The target was nucleoside diphosphate kinase from Verrucomicrobiota: MQKTLIIFKPDCMEKNLMGTVLARFEKAGLTLAACRMLRIDDALVRSHYAHLVNEPYFDFLSNWMKSRPVVAAVLKGENAIAKARELLGPTKSAAAPAGTIRGDFGNKEIVTYNVCHASDGEESAAAEIARFFPQEEIFA

The starting binder was a nanobody, numbered sequentially along its chain: QVQLQESGGGLVQAGGSLRLSCAASGSPVRQYFQTWYRQAPGKQREWVATMPSPTKTLYASSVEGRFTLSRDNAKNTVYLQMNSLKPEDTAVYYCNLHDGETSYWGQGTQVTVSS

Structure prediction before any mutation:
């Protein structure tokens, strides 16, 4: 079964939406394979967002992601990577259609407050899962 | 496709003020990080100001207290109000929109501050 990494971001946690969002993934046939609540530290945020570390808004993004405990999860299922991203919607919540997670719950004024992260491909999913979970904490 | 057009540059005496505008089409500016950069002749492009949220604006130390970044969602336009201008503010100023994946740039507007 294909696996993908999900992060329920600080805005998701702040609004108490984690259960609502997880239920959408489960209704679409994705099954939880790992789950942990954590405070993202500086090393983890820099490795996860390595492609953005030189952007002038990176400190804003980094401080936001570290601002409270988040939940990271591994979901599994047929075409899990593409399916999770389809349910989530485009990165810009203001551009996300109604019925997608970001369209229904994302902040229309603050790009980084977009509810949930989902891996965007097989290579990134493998790297992200390994970054957040030891292999023994991921269940088939 | 997002297109950006900067305007409002020109020649101004030291101590003067200018307001730069960045009019956007194709997508609302509020969906992006809105950033101004500048590039003086022979120098690397330098960050000036960023609006990561409606209530948070970040400035380079060289312009803080003198420049104000704002936006008008109805006009789909980002502004840079530049006060107390100095000759070292002379540069081409570029508007940038970025969403974490894609970056859009304008063609720039020249600001020249004479002593």
């Amino acid at each position: 079964m294909q696996k993908t990494l999900i992060i329920f971001k600080p805005d998701c946690m702040e609004k108490n939406l984690m259960g609502t969002v997880l239920a959408r993934f489960e209704k679409a046939g994705l099954t939880l394979a790992a789950c942990r609540m954590l405070r993202i530290d500086d090393a983890l945020v820099r490795s996860h967002y390595a492609h953005l570390v030189n952007e002038p808004y990176f400190d804003f993004l980094s401080n936001w992601m570290k601002s409270r405990p988040v939940v990271a999860a591994v979901l599994k299922g047929e075409n899990a990577i593409a399916k999770a991203r389809e349910l989530l919607g485009p990165t810009k919540s203001a551009a996300a259609p109604a019925g997608t997670i970001r369209g229904d719950f994302g902040n229309k004024e603050i790009v980084t407050y977009n509810v949930c992260h989902a891996s965007d491909g097989e290579e990134s999913a493998a790297a992200e899962i390994a970054r957040f979970f030891p292999q023994e904490e991921i269940f088939a | 496709q997002v297109q950006l057009q900067e305007s409002g540059g020109g020649l101004v005496q030291a101590g003067g003020s200018l307001r730069l505008s960045c009019a956007a089409s194709g997508s609302p500016v509020r969906q992006y990080f809105q950033t101004w950069y500048r590039q003086a002749p022979g120098k690397q492009r330098e960050w000036v100001a960023t609006m990561p949220s409606p209530t948070k604006t970040l400035y380079a130390s060289s312009v803080e207290g003198r420049f104000t970044l704002s936006r008008d969602n109805a006009k789909n336009t980002v502004y840079l109000q530049m006060n107390s201008l100095k000759p070292e503010d002379t540069a081409v100023y570029y508007c940038n929109l970025h969403d974490g994946e894609t970056s859009y740039w304008g063609q720039g507007t020249q600001v020249t501050v004479s002593s």

All structures and binding effects described here came from computed models of the complex, not from measurements.

## Round 1

Introducing Gln31Asp, Thr35Glu, His98Val and Glu101His into the binder lowered its predicted affinity, and the starting design remained the incumbent. The binder's Gln31 had rested on target Ala94, while its His98 and Glu101 had hydrogen-bonded to target Tyr57 and Thr91. The variant had no reliable pose, so no single mutation could be blamed.

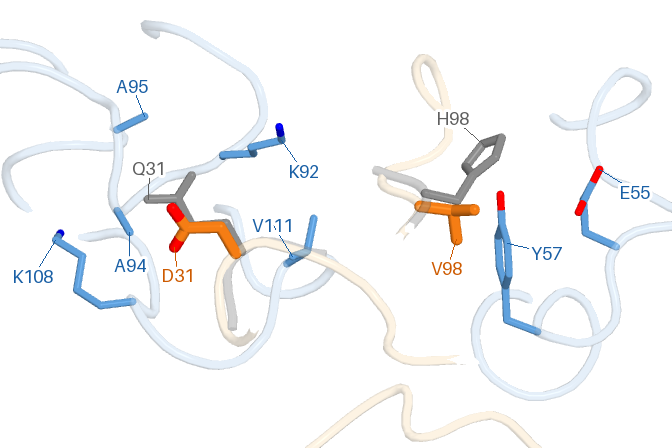
Gln31Asp and His98Val near target Tyr57, Lys92 and Ala94, with old side chains gray, new ones orange and target residues blue. The close-ups each come from a single predicted structure, whose polar contacts are dashed; the text counts only contacts that most of the models share.

## Round 2

Once Gln31Asn and Pro52Leu were in place, the binder was predicted to bind more loosely. In the incumbent, these CDR1 and CDR2 positions touched target Ala94 and Phe60, respectively. Their replacements could not be placed with confidence, leaving the loss unexplained.

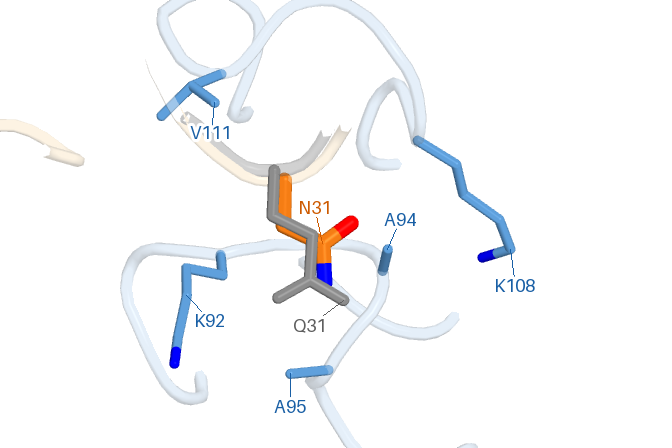
Gln31Asn near target Lys92, Ala94 and Lys108.

## Round 3

For the binder carrying Pro52Leu and Gly100Leu, predicted association was on par with the incumbent, which stayed. The binder's Leu52 reached target Tyr57 as well as Phe60, and its Leu100 packed against target Tyr57 and Leu61, where glycine had made little contact. However, binder Ser53 and Pro54 lost their packing on target Phe60 and Ile110, perhaps cancelling the gain.

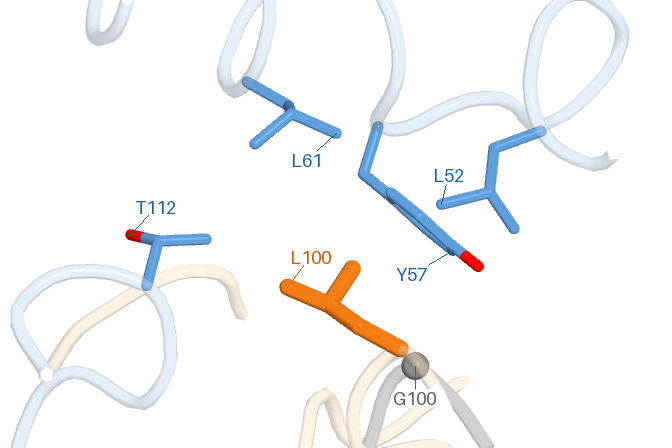
Gly100Leu among target Leu52, Tyr57 and Leu61.

## Round 4

The Pro52Leu and Glu101Lys changes seemed to hurt predicted binding, and no dependable pose emerged. Since the leucine had been tolerated in round 3, suspicion fell on the charge reversal in CDR3, which replaced the glutamate bonded to target Thr91.

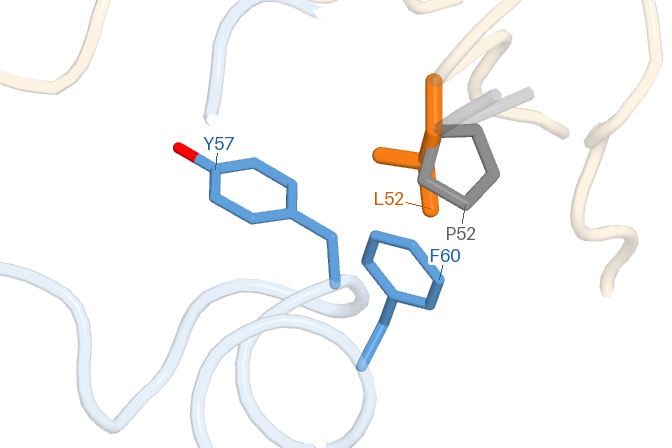
Pro52Leu beside target Tyr57 and Phe60.

## Round 5

Introducing Leu58Lys into CDR2 raised the predicted affinity, making this variant the incumbent. Leucine had only grazed target Pro56, whereas lysine hydrogen-bonded to its backbone, a plausible benefit of a long, polar side chain. The interface also shifted. Binder Tyr37 gained a hydrogen bond to target Glu55, while binder His98 lost its bond to target Tyr57 and binder Asp99 its salt bridge to target Lys92.

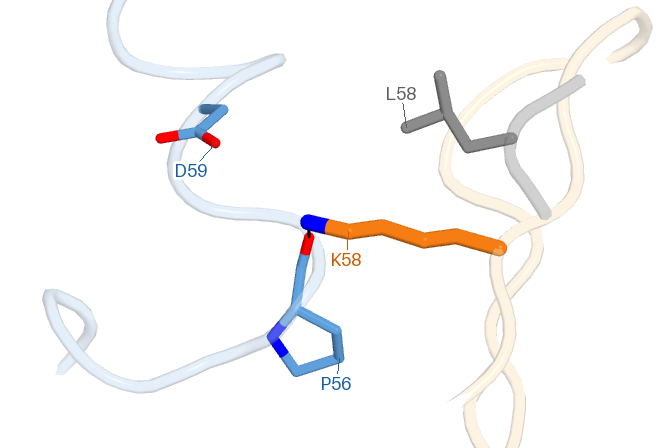
Leu58Lys near target Pro56 and Asp59.

## Round 6

With Pro52Val and Ser53Phe installed, the binder was expected to hold the target more loosely. Both original residues had lain against target Phe60, and the proline also against Tyr57. A branched valine and a bulky ring may have crowded this patch, though the pose was too uncertain to tell.

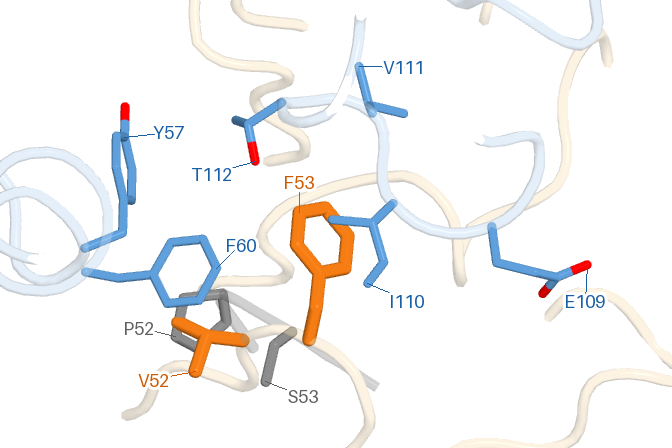
Pro52Val and Ser53Phe near target Tyr57, Phe60 and Ile110.

## Round 7

For the binder carrying Ser27Lys, Pro54Asp, Asp99Glu and Glu101Asp, predicted association was strongly disfavored relative to the incumbent. Binder Ser27 had hydrogen-bonded to target Lys92, and binder Glu101 had formed salt bridges with target Arg85 and Arg102. Charge repulsion at the first site or a shortened reach at the second could have mattered, but no trustworthy pose showed either.

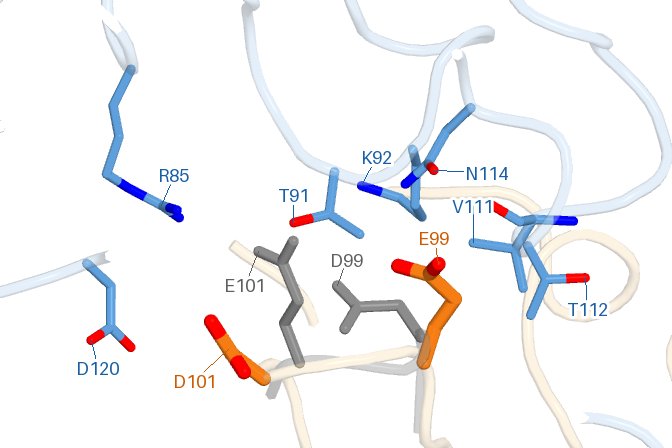
Asp99Glu and Glu101Asp, laid onto the incumbent's pose, near target Arg85, Thr91 and Lys92.

## Round 8

The Gln31Asn and Tyr32Ser changes in CDR1 helped predicted binding greatly, and both passed into the new incumbent. Gln31 had simply packed on target Ala94, but Asn31 hydrogen-bonded to the backbone of target Ser93, Ala94 and Asn107, and made a main-chain bond with Glu109. An amide suits exposed backbone because it can both donate and accept hydrogen bonds.

Ser32 gave up the tyrosine's hold on target Lys92, which bonded to the backbone of binder Pro28 instead. Asn31 had not paid off beside Tyr32 in round 2, so removing the ring may have let the loop settle, although neither mutation was tested alone.

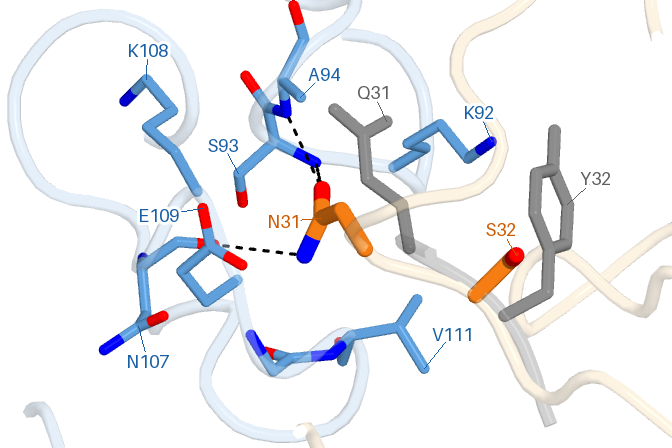
Gln31Asn and Tyr32Ser near target Lys92, Ser93, Ala94 and Asn107.

## Round 9

Introducing Ser27Pro into the binder reduced its predicted affinity. Serine had hydrogen-bonded to target Lys92, whereas proline, with no hydroxyl, hardly reached it. Binder Ser32 picked up a bond to that lysine, apparently without making up the loss.

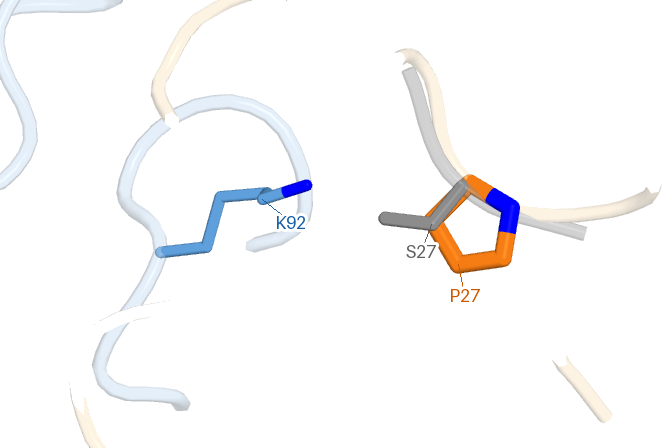
Ser27Pro beside target Lys92.

## Round 10

Once Ser32Thr, Gln34Ile, Pro52Leu and His98Asp were in place, the binder was predicted to bind far more tightly, and it became the incumbent. Binder Asp98 added a hydrogen bond to target Tyr57, on which histidine had only packed, though it sat near the like-charged target Glu55. Binder Leu52 covered target Tyr57 and Phe60, as proline had.

Binder Thr32 stayed at the fringe and Ile34 made no steady contact, while a few interactions vanished, including the main-chain bond from binder Asn31 to target Glu109. The contacts did not fully explain so large a gain, and no mutation could take sole credit.

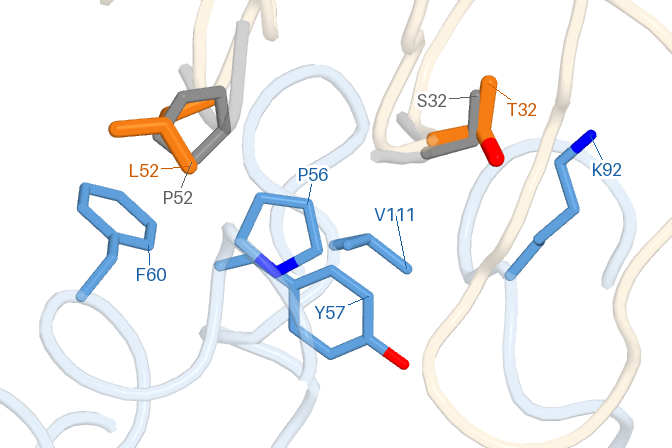
Pro52Leu and Ser32Thr near target Tyr57, Phe60, Lys92 and Val111.

## Round 11

For the binder carrying Asn31Gln, Thr32Tyr, Leu52Pro and Asp98His, modelled association was heavily disfavored against the incumbent. These reversions removed the bonds from binder position 31 to the target backbone and from position 98 to target Tyr57. Binder Tyr32 engaged target Lys92 again, while binder Ser27 and Pro28 lost their bonds to it, suggesting competition for the lysine.

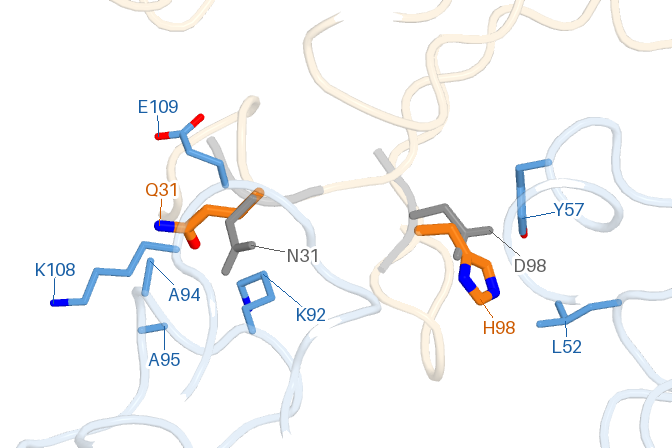
Asn31Gln and Asp98His near target Tyr57, Lys92 and Ala94.

## Round 12

The Ser27Pro, Pro28Lys, Thr32Arg and Leu52Ala changes seemed to hurt predicted binding badly, and the models found no convincing pose. The variant put two positive charges near target Lys92, replaced both residues that had bonded to it, and shrank the side chain covering target Tyr57 and Phe60. Any of these could have contributed.

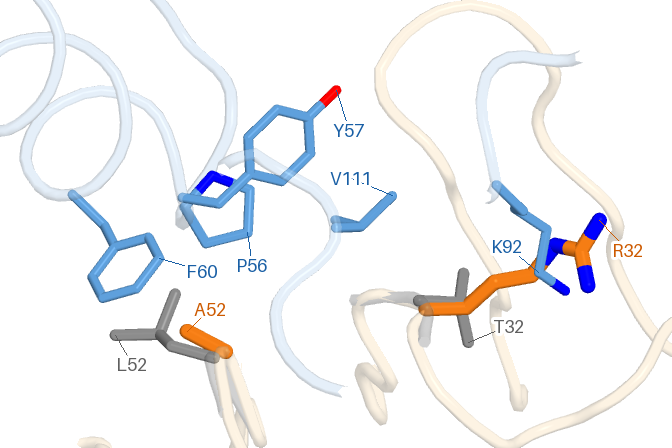
Leu52Ala and Thr32Arg, overlaid on the incumbent's pose, near target Tyr57, Phe60 and Lys92.

## Round 13

Introducing Asn31Gln and Glu101Lys weakened the binder's computed affinity. With binder Thr32 next door, Gln31 kept the asparagine's hydrogen bonds to the target backbone. Lys101, however, lost the glutamate's bond to target Thr91 and turned a salt bridge with target Arg85 into a meeting of like charges. That made the charge reversal the likelier cause.

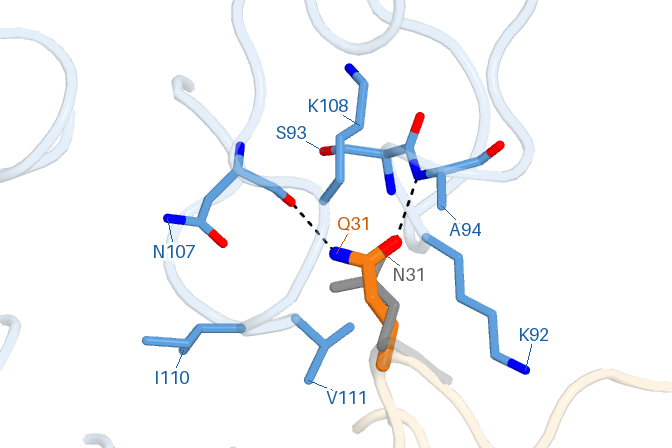
Asn31Gln beside target Ser93, Ala94 and Asn107.

## Round 14

With Asn31Glu, Thr32Tyr, Asp98Tyr and Glu101Lys installed, the binder was predicted to bind much more loosely. The incumbent's side chains bonding to the target backbone, to target Tyr57 and to target Arg85 were all replaced at once. Without a credible pose, their effects could not be separated.

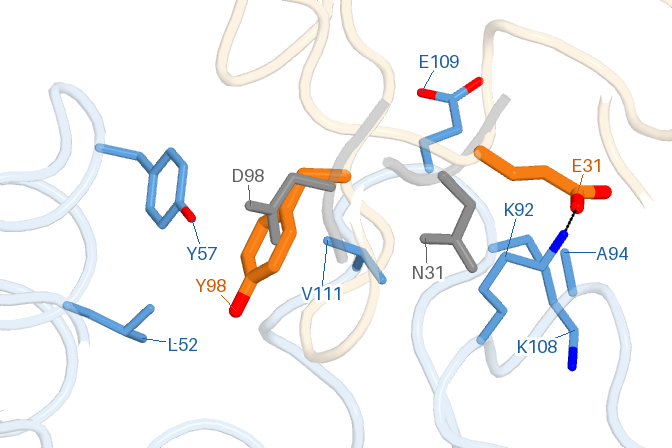
Asn31Glu and Asp98Tyr near target Tyr57, Ala94 and Lys108.

## Round 15

For the binder carrying Asn31His and Asp99Gly, predicted association fell far below the incumbent's. Binder His31 touched more target residues than asparagine had and still bonded to the backbone, trading target Ala94 for Ile110. Binder Gly99 lost most of the aspartate's packing on target Thr91 and Lys92, and binder Phe33 lost target Thr112. The larger ring or the more flexible CDR3 may have disturbed the fit, so a wider footprint was no guarantee of improvement.

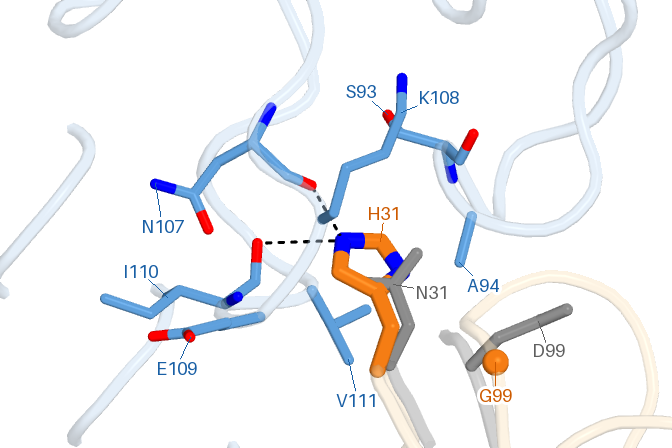
Asn31His and Asp99Gly with target Ser93, Ala94, Asn107 and Ile110.

## Round 16

The Phe33Met change alone sharply hurt predicted binding and left no well-defined pose. The CDR1 phenylalanine had packed against target Tyr57, Phe60, Val111 and Thr112. Methionine is hydrophobic too, so this site probably needed the breadth and rigidity of an aromatic ring.

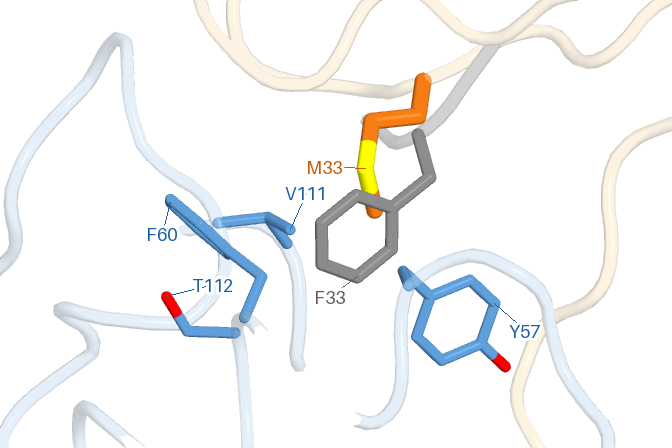
Phe33Met, laid onto the incumbent's pose, among target Tyr57, Phe60, Val111 and Thr112.

## Round 17

Introducing Thr32Tyr and Leu52Pro into the binder greatly lowered its predicted affinity. Binder Pro52 kept target Phe60 but lost Tyr57. Binder Tyr32 packed on target Lys92, and binder Ser27 and Pro28 again lost their bonds to that residue. This supported the idea that the ring displaced better contacts, though the proline may have shared the blame.

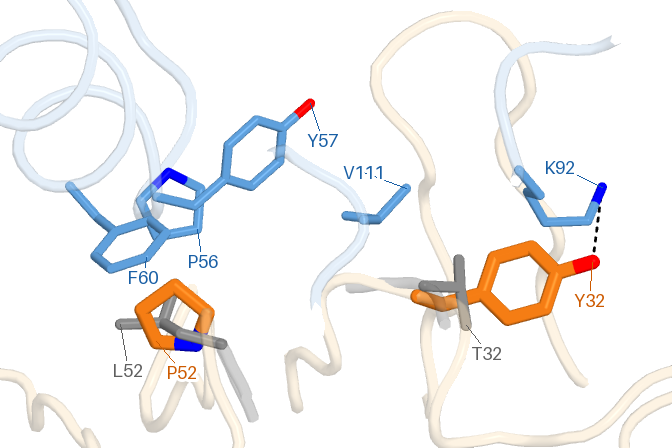
Leu52Pro and Thr32Tyr near target Tyr57, Phe60 and Lys92.

## Round 18

Once Pro28Asp and Phe33Met were in place, the binder was expected to bind much more weakly, and its pose was unresolved. Binder Pro28 had packed on target Lys92 and bonded to it through the main chain. Phe33Met had been damaging by itself, so the aspartate's effect remained unknown, beyond offering no rescue.

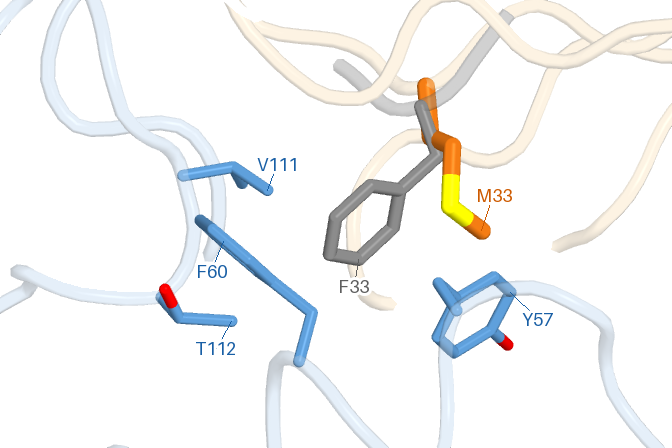
Phe33Met, overlaid on the incumbent's pose, near target Tyr57, Phe60, Val111 and Thr112.

## What the predictions favored

The best design came from round 10 and carried Gln31Asn, Tyr32Thr, Gln34Ile, Pro52Leu, Leu58Lys and His98Asp. It had a confidently modelled interface and was predicted to bind far better than the start.

Its sequence was: QVQLQESGGGLVQAGGSLRLSCAASGSPVRNTFITWYRQAPGKQREWVATMLSPTKTKYASSVEGRFTLSRDNAKNTVYLQMNSLKPEDTAVYYCNLDDGETSYWGQGTQVTVSS

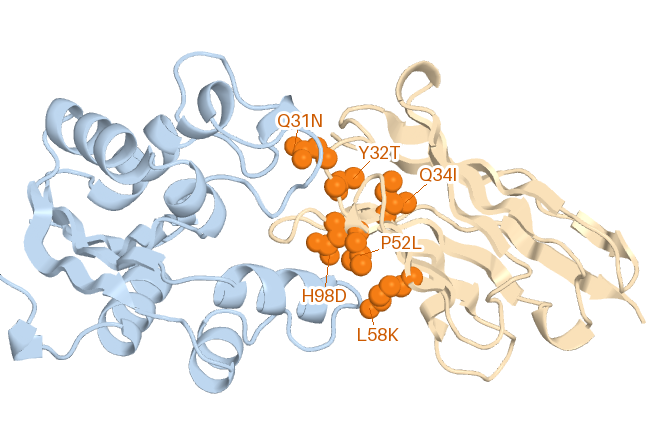
The final complex, with the target pale blue, the binder pale orange and side chains differing from the start as orange spheres.

Against the target's hydrophobic patch around Tyr57 and Phe60, the predictions favored phenylalanine at binder position 33, accompanied by leucine at 52 and a hydrogen-bonding aspartate at 98. Against the backbone of target Ser93, Ala94 and Asn107, they favored an amide at binder position 31, with a small neighbor at 32 that left target Lys92 to binder Ser27 and Pro28.

The favored design also paired binder Glu101 with target Arg85 and Thr91, and laid binder Asp99 against target Thr91 and Lys92. Binder Arg30 and Arg71 formed salt bridges with target Glu109, though neither was varied. Lysine at binder position 58 helped in the predictions, but was not among the final steady contacts.

The clearest changes to avoid were losing the binder's ring at 33 and putting proline at 27. On evidence from combined mutations, the predictions also disfavored tyrosine at 32 and a positive charge at 101.